# Substitutions in a minibinder against a bacterial phosphoglycerate mutase family protein

The target was a phosphoglycerate mutase family protein from Bacteria.

Target sequence: MTALFFITHPEVIVDPAIPVGRWRLSPAGIARMQVFSASQTMANVRTIWASSETKAIEAAEILGRQIRAPVNIHAGLGENDRQSTGFLPPAEFEQVADAFFAQPEHSIRGWERALDAQSRILKAFKSITENPHAGDMAIVSHGAVGTLLFCALTGQPISRHFDQPFQGHYWRAPFPDLKPETGWEPIACR

Starting binder sequence: MVELTEEELERVLRAVEENDISTLRDILYQRGITSYKAVMAQFSAEGVSKEKAELLWANLKDY

The predicted pose of the binder on its target:
């Protein structure tokens, strides 16, 4: 039985002077991804997809080196578009993120609407998972779109209740139904 | 609310001093202290300045 793993990138170097999509993994994030890539959980992965954002590509390449598989890119796997605000201090970011999930039909401060981001991630997900693939599949993406996808696949309304607790988590969904078995699990629990 | 053990508190305070995100994440996750409000309140109760707590949060939660 093959499975899909939806994986969020681990810790990054936070730099307000750099566009968020260009942020790189921190040394801690690299180490966590290395441990996870070598774990039994990833042992049967043979197909890797990533968003086009730097941190997701870097995480996917760590996995790709471990399992000797190429990384395929799909731009539709990107995080919800937040370019309208750029970097926000943590307290302000959390208020905007709460509103983003609570009002999915509205653009909060010019962000991509949660409803639009959900439609986009579902389309990318369907495109990727409909193709023949070797082994288990890994998709390396982001927390907000991963939560929106989780809500859709489990038949739940959009809610931040289902958001990942921290960076670097995954959920697993077996083929062919692709119904997530659990909520978010940390990528390196040890 | 579940309070940290003395050993966990000592580990957390050292991790805060050293910017050891991995240790902070492990303890906070295991105790279910994972929302912005809960994490900031925990750091405040432990005497971590608001400025330091915000920096640690930025390294714990994605953007």
């Amino acid at each position: 039985m093959t499975a899909l793993f939806f994986i969020t990138h681990p810790e990054v170097i936070v730099d307000p002077a750099i566009p968020v999509g260009r942020w790189r993994l921190s040394p801690a994030g690299i180490a966590r991804m290395q441990v996870f890539s070598a774990s039994q959980t990833m042992a049967n992965v043979r197909t890797i997809w990533a968003s086009s954002e730097t941190k997701a590509i870097e995480a996917a390449e760590i996995l790709g080196r471990q399992i000797r598989a190429p990384v395929n890119i799909h731009a539709g796997l990107g995080e919800n578009d937040r370019q309208s605000t750029g970097f926000l201090p943590p307290a302000e970011f959390e208020q905007v993120a709460d509103a983003f999930f609570a009002q999915p039909e509205h653009s909060i401060r010019g962000w991509e609407r949660a409803l639009d981001a959900q439609s986009r991630i579902l389309k990318a997900f369907k495109s990727i998972t409909e193709n023949p693939h070797a082994g288990d599949m890994a998709i390396v993406s982001h927390g907000a779109v991963g939560t929106l996808l989780f809500c859709a696949l489990t038949g739940q309304p959009i809610s931040r209740h289902f958001d990942q607790p921290f960076q670097g988590h995954y959920w697993r969904a077996p083929f062919p139904d692709l119904k997530p078995e659990t909520g978010w699990e940390p990528i390196a629990c040890r | 609310m579940v309070e940290l053990t003395e050993e966990e508190l000592e580990r957390v305070l050292r991790a805060v001093e050293e910017n050891d995100i991995s240790t902070l994440r492990d303890i906070l996750y295991q105790r279910g202290i994972t929302s912005y409000k809960a994490v900031m309140a925990q750091f405040s109760a432990e005497g971590v300045s608001k400025e330091k707590a915000e920096l640690l949060w930025a390294n714990l939660k994605d953007y």

Every structure and binding effect described here was predicted by computation, and none was measured.

## The binder's C-terminus and helix 2

K61I/Y63V lowered the binder's predicted affinity. Binder K61 had formed a salt bridge with target D163 and a hydrogen bond to the target Q164 backbone. Isoleucine, whose side chain can make neither, offered only a backbone hydrogen bond to target Q167. The smaller V63 kept tyrosine's packing against target W23 and F93 but lost F87. Either loss could have mattered, and the starting design remained the incumbent.

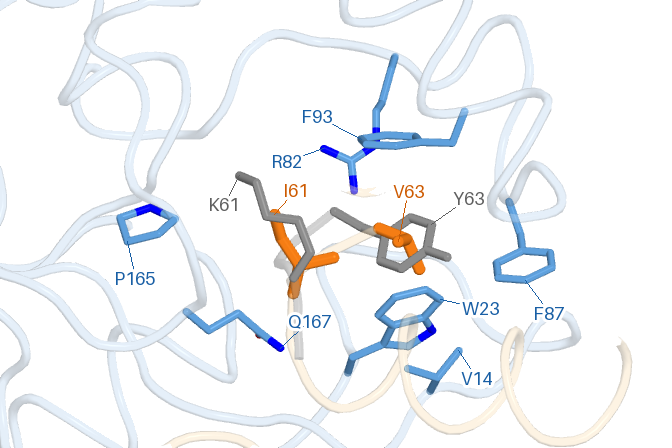
K61I/Y63V near target W23, F87, F93 and Q167, with old side chains in gray, new ones in orange and target residues in blue. The close-ups each come from a single predicted structure, whose polar contacts are dashed; the discussion ignores those that don't recur across predictions.

With N59H/Y63Q, the modelled complex seemed more tightly bound. Binder H59 rested against target V14, whereas asparagine had made a backbone hydrogen bond to target Q167. Binder Q63 left target W23, kept F87 and F93, and gained both packing against L88 and a hydrogen bond to its backbone. Binder D62 also exchanged its hydrogen bonds and an unfavorable approach to target E79 for packing against target V12 and a salt bridge with target K55. Better polar pairing may have helped, although neither substitution was isolated. The variant became the incumbent.

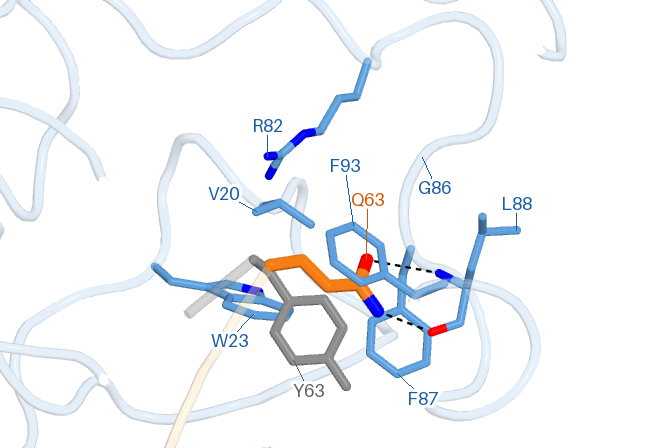
Y63Q among target W23, R82, F87, L88 and F93.

I21S/R25L appeared to leave predicted affinity far lower, and was dropped. No reliable binding arrangement emerged. In the incumbent, binder I21 lay against target E11, while binder R25 formed a salt bridge with that glutamate and touched target R32 and F166. Shrinking one side chain and removing the other's charge plausibly left E11 without a partner.

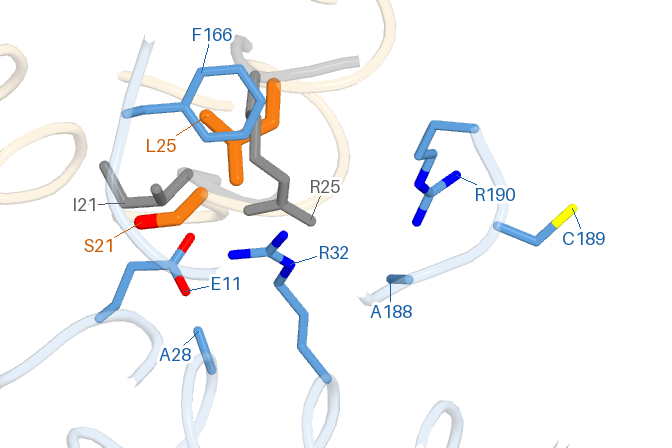
I21S/R25L near target E11, R32 and F166.

W57K/Q63M sharply reduced computed affinity and was rejected. The binder could not be placed with confidence. Its W57 had hydrogen-bonded to target E94 and packed against E94 and F166. Lysine could in principle pair with the glutamate but lacks the broad ring, and methionine cannot donate glutamine's hydrogen bond to target L88. Either change may have been responsible.

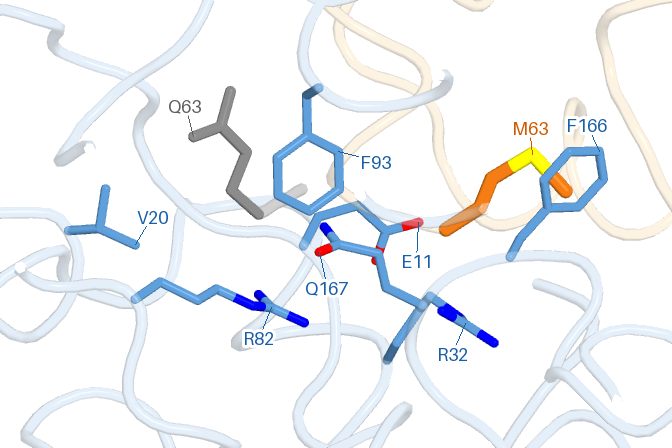
Q63M laid onto the earlier design's pose, near target V20, R82 and F93.

With R25K/K61G, the complex was predicted to be much more loosely bound, so the incumbent stood. The variant's pose was uncertain. Lysine preserved the charge at binder position 25, but not the flat guanidinium group that suits a carboxylate such as target E11. Glycine removed the side chain that had paired with target D163 and probably loosened the end of helix 4, so the loss could not be assigned to lysine alone.

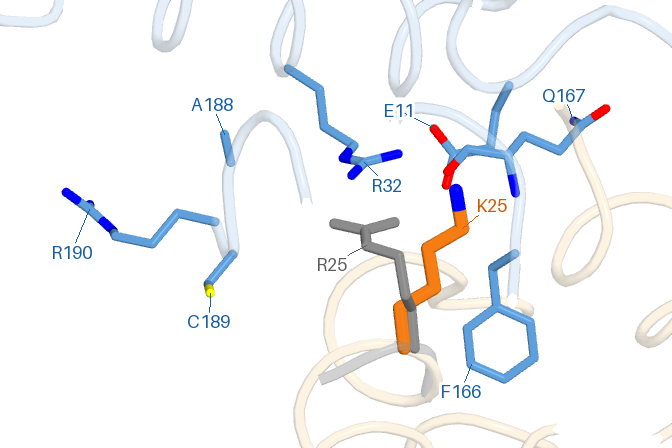
R25K superimposed on the earlier design's pose, near target E11, R32 and F166.

## Around target F166

H59F/L60K seemed to leave expected affinity much lower and was discarded. No dependable complex was obtained. Binder H59 had touched target V14, while binder L60 sat against target F166 and shared a backbone hydrogen bond with Q167. Placing a charge in that nonpolar contact was a likely cost, though the larger ring at position 59 may have contributed.

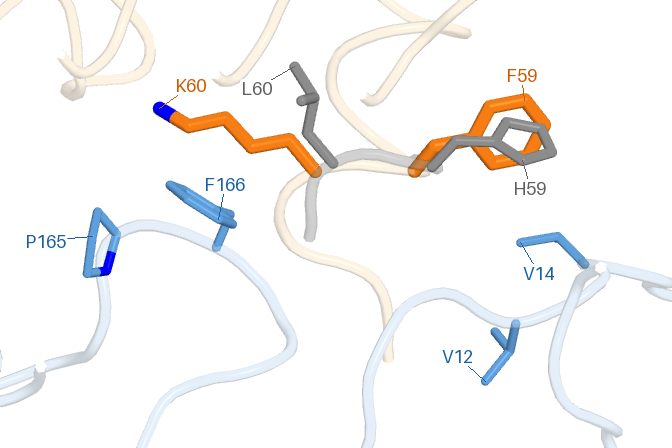
H59F/L60K beside target V12, V14, P165 and F166.

Y29W weakened predicted binding and was not kept. Tryptophan met the same target residues as tyrosine, P165, F166 and P186, while binder I21 lost contact with target E11. The larger ring found no new partner and may have displaced helix 2, which carries both binder residues.

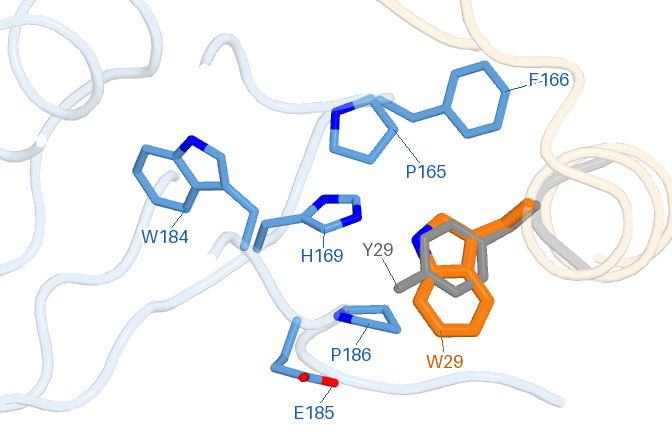
Y29W beside target P165, F166 and P186.

## The target surface from R82 to E94

With Q63R, the computed complex seemed more loosely bound. Arginine retained the hydrogen bonds to target R82 and L88, but traded packing against F87 and L88 for W23. Binder H59 gained a backbone hydrogen bond to target Q167, while binder D62 lost target V12 and K55. The longer, charged side chain may have fitted this largely nonpolar site less well, and Q63 stayed.

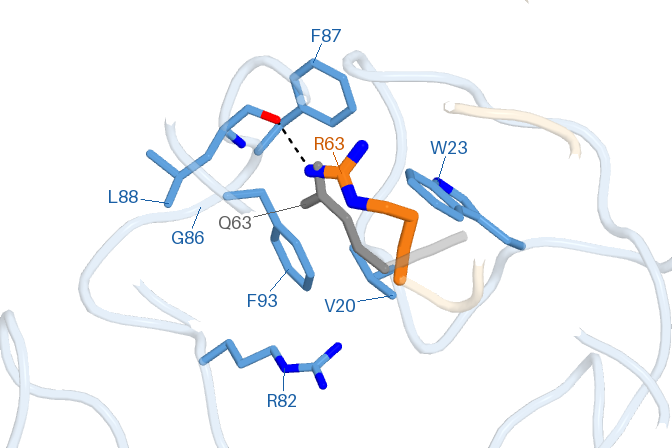
Q63R among target W23, R82, F87, L88 and F93.

Y36F/A58V appeared to leave predicted affinity higher, and both substitutions were carried forward. Binder F36 covered target P90, A91 and E94 as tyrosine had, suggesting that the hydroxyl was dispensable. Binder A58 had touched target V14, whereas valine reached F87 and P90. Fuller nonpolar packing around P90 could explain the gain, but the individual contributions were not separated.

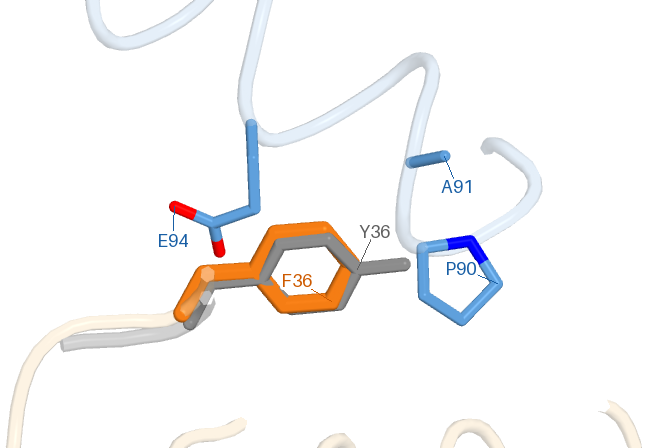
Y36F beside target P90, A91 and E94.

E54F greatly lowered the binder's modelled affinity, leaving the incumbent in place. Binder E54 had rested against target P90, and the variant had no well-defined pose. Although aromatic rings often pack well against proline, this position may have lacked room for one or needed a polar side chain. The contacts did not settle which.

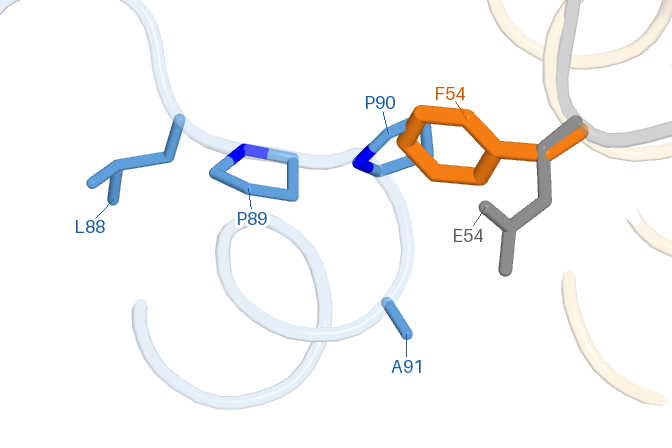
E54F overlaid on the earlier design's pose, near target L88, P89, P90 and A91.

## Helices 2 to 4 and the binder's tail

With D26F/L60Q, the predicted complex seemed far looser, and the variant was set aside. Its position on the target was unresolved. Binder D26 had touched target C189, where phenylalanine may have been too bulky. Glutamine at position 60, like lysine earlier, replaced the leucine facing target F166 with a polar group. Both results suggested a need for nonpolar character there, though neither isolated it.

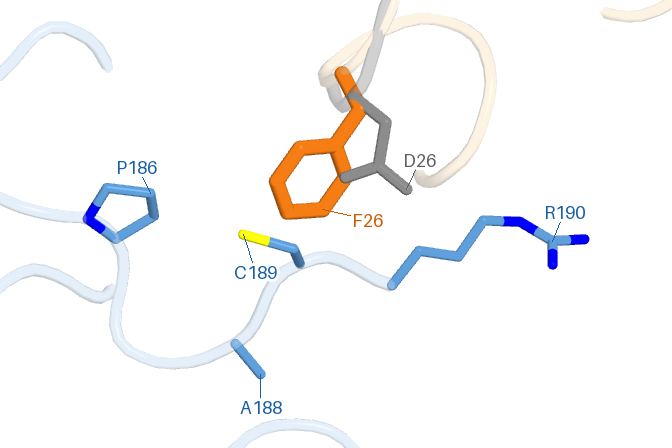
D26F near target P186, A188, C189 and R190.

R25W/Q63Y seemed to leave computed affinity far lower and was rejected. Binder W25 lay against target P165 and F166 but gave up the E11 salt bridge and R32 packing. Binder Y63 reached target W23 while losing L88 packing and the R82 hydrogen bond. Binder D26 also left target C189, and binder W57 and K61 left target F166, suggesting a disturbance across the interface.

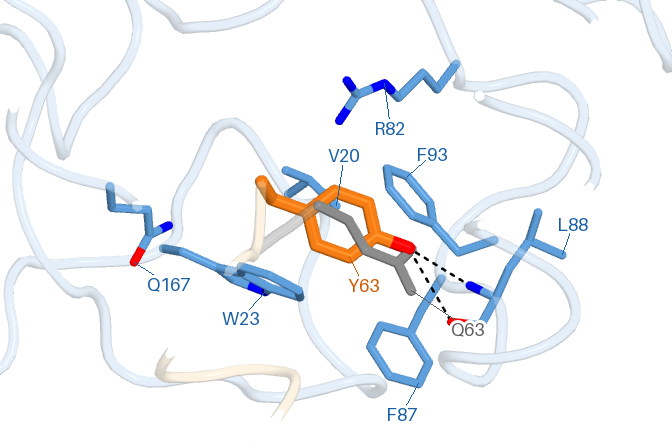
Q63Y among target W23, R82, F87, L88 and F93.

D62G raised predicted affinity and entered the incumbent. Aspartate had packed against target V12 and Q167 and paired with target K55, whereas glycine only grazed target F93 and Q167. Binder D26 gained target R190, but binder W57 and K61 lost target F166, and binder Q63 lost its packing against target L88. These contacts did not explain the improvement. Glycine may have relieved backbone strain or avoided the cost of partly burying a carboxylate.

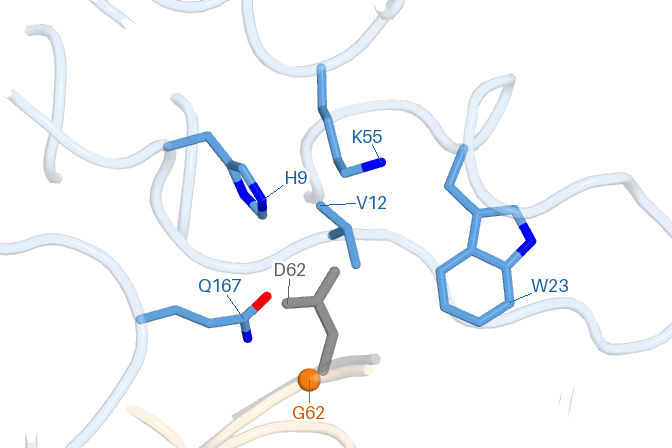
D62G near target V12, K55 and Q167.

With F36R/K61R, the complex was expected to be much less tightly bound, and neither substitution was retained. No trustworthy pose was found. Arginine at position 36 might have paired with target E94, but it replaced a ring suited to nonpolar P90 and A91. At position 61 it preserved the charge facing target D163, yet could have brought a bulkier cation near target R160. Their effects could not be distinguished.

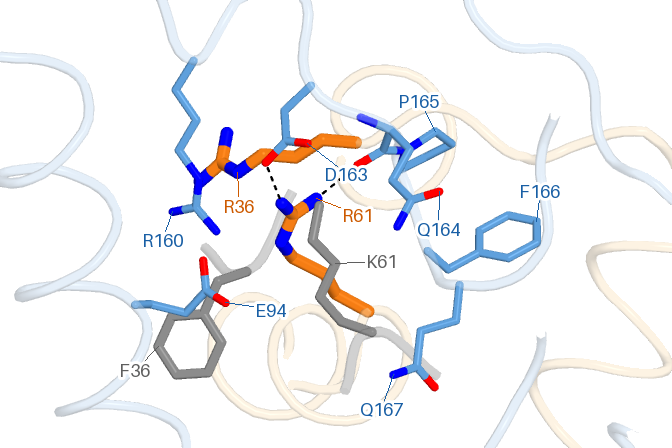
F36R/K61R with target E94, R160, D163 and Q164.

Q63Y alone appeared to leave predicted affinity lower, so glutamine was kept. Tyrosine preserved the hydrogen bonds to target R82 and L88 and the packing against F87 and F93, and added packing against L88, so the contacts offered no clear cause. The decline was smaller than with R25W/Q63Y, suggesting that R25W had added to that loss, although the backgrounds differed at position 62.

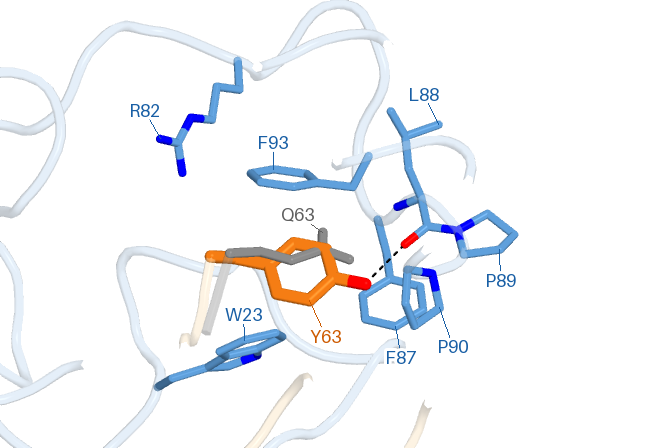
Q63Y beside target R82, F87, L88 and F93.

## The interface as a whole

The best design carried Y36F/A58V/N59H/D62G/Y63Q. It was predicted to bind far better than the starting design, and its interface was modelled with confidence.

Final binder sequence: MVELTEEELERVLRAVEENDISTLRDILYQRGITSFKAVMAQFSAEGVSKEKAELLWVHLKGQ

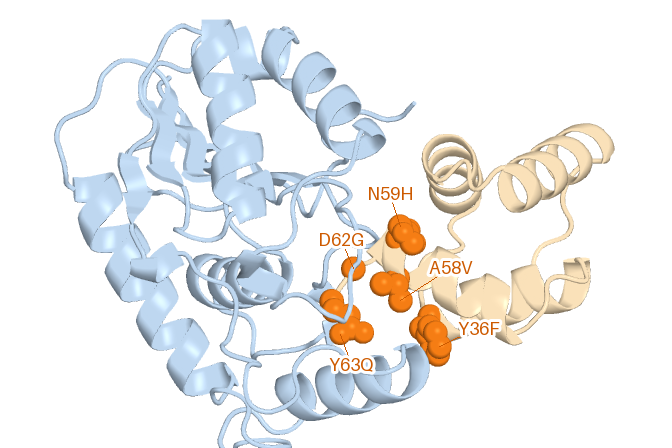
The final complex, with the target in pale blue, the binder in pale orange and side chains that differ from the start as orange spheres.

The predictions favored a largely nonpolar surface around target P165 and F166, supplied by binder L28, Y29, T34, V39 and L60. Nearby, binder F36, E54, W57 and V58 covered the patch containing target P90 and E94, with aromatic rings at 36 and 57 and a small branched side chain at 58. Binder H59 and V58 met target V14, and the backbones of H59 and L60 hydrogen-bonded to target Q167.

The favored designs also kept salt bridges from binder R25 to target E11 and from binder K61 to target D163. In the tail, the predictions preferred glycine to aspartate at 62, and neutral, polar glutamine to the larger arginine or tyrosine at 63, so additional contacts did not always mean better predicted binding.

They disfavored tryptophan at binder position 29 and phenylalanine at 54, each tested alone. Paired substitutions argued, less specifically, against polar residues at 60, positive charges at 36 or 57, and replacing R25 or K61, even with a residue of the same charge.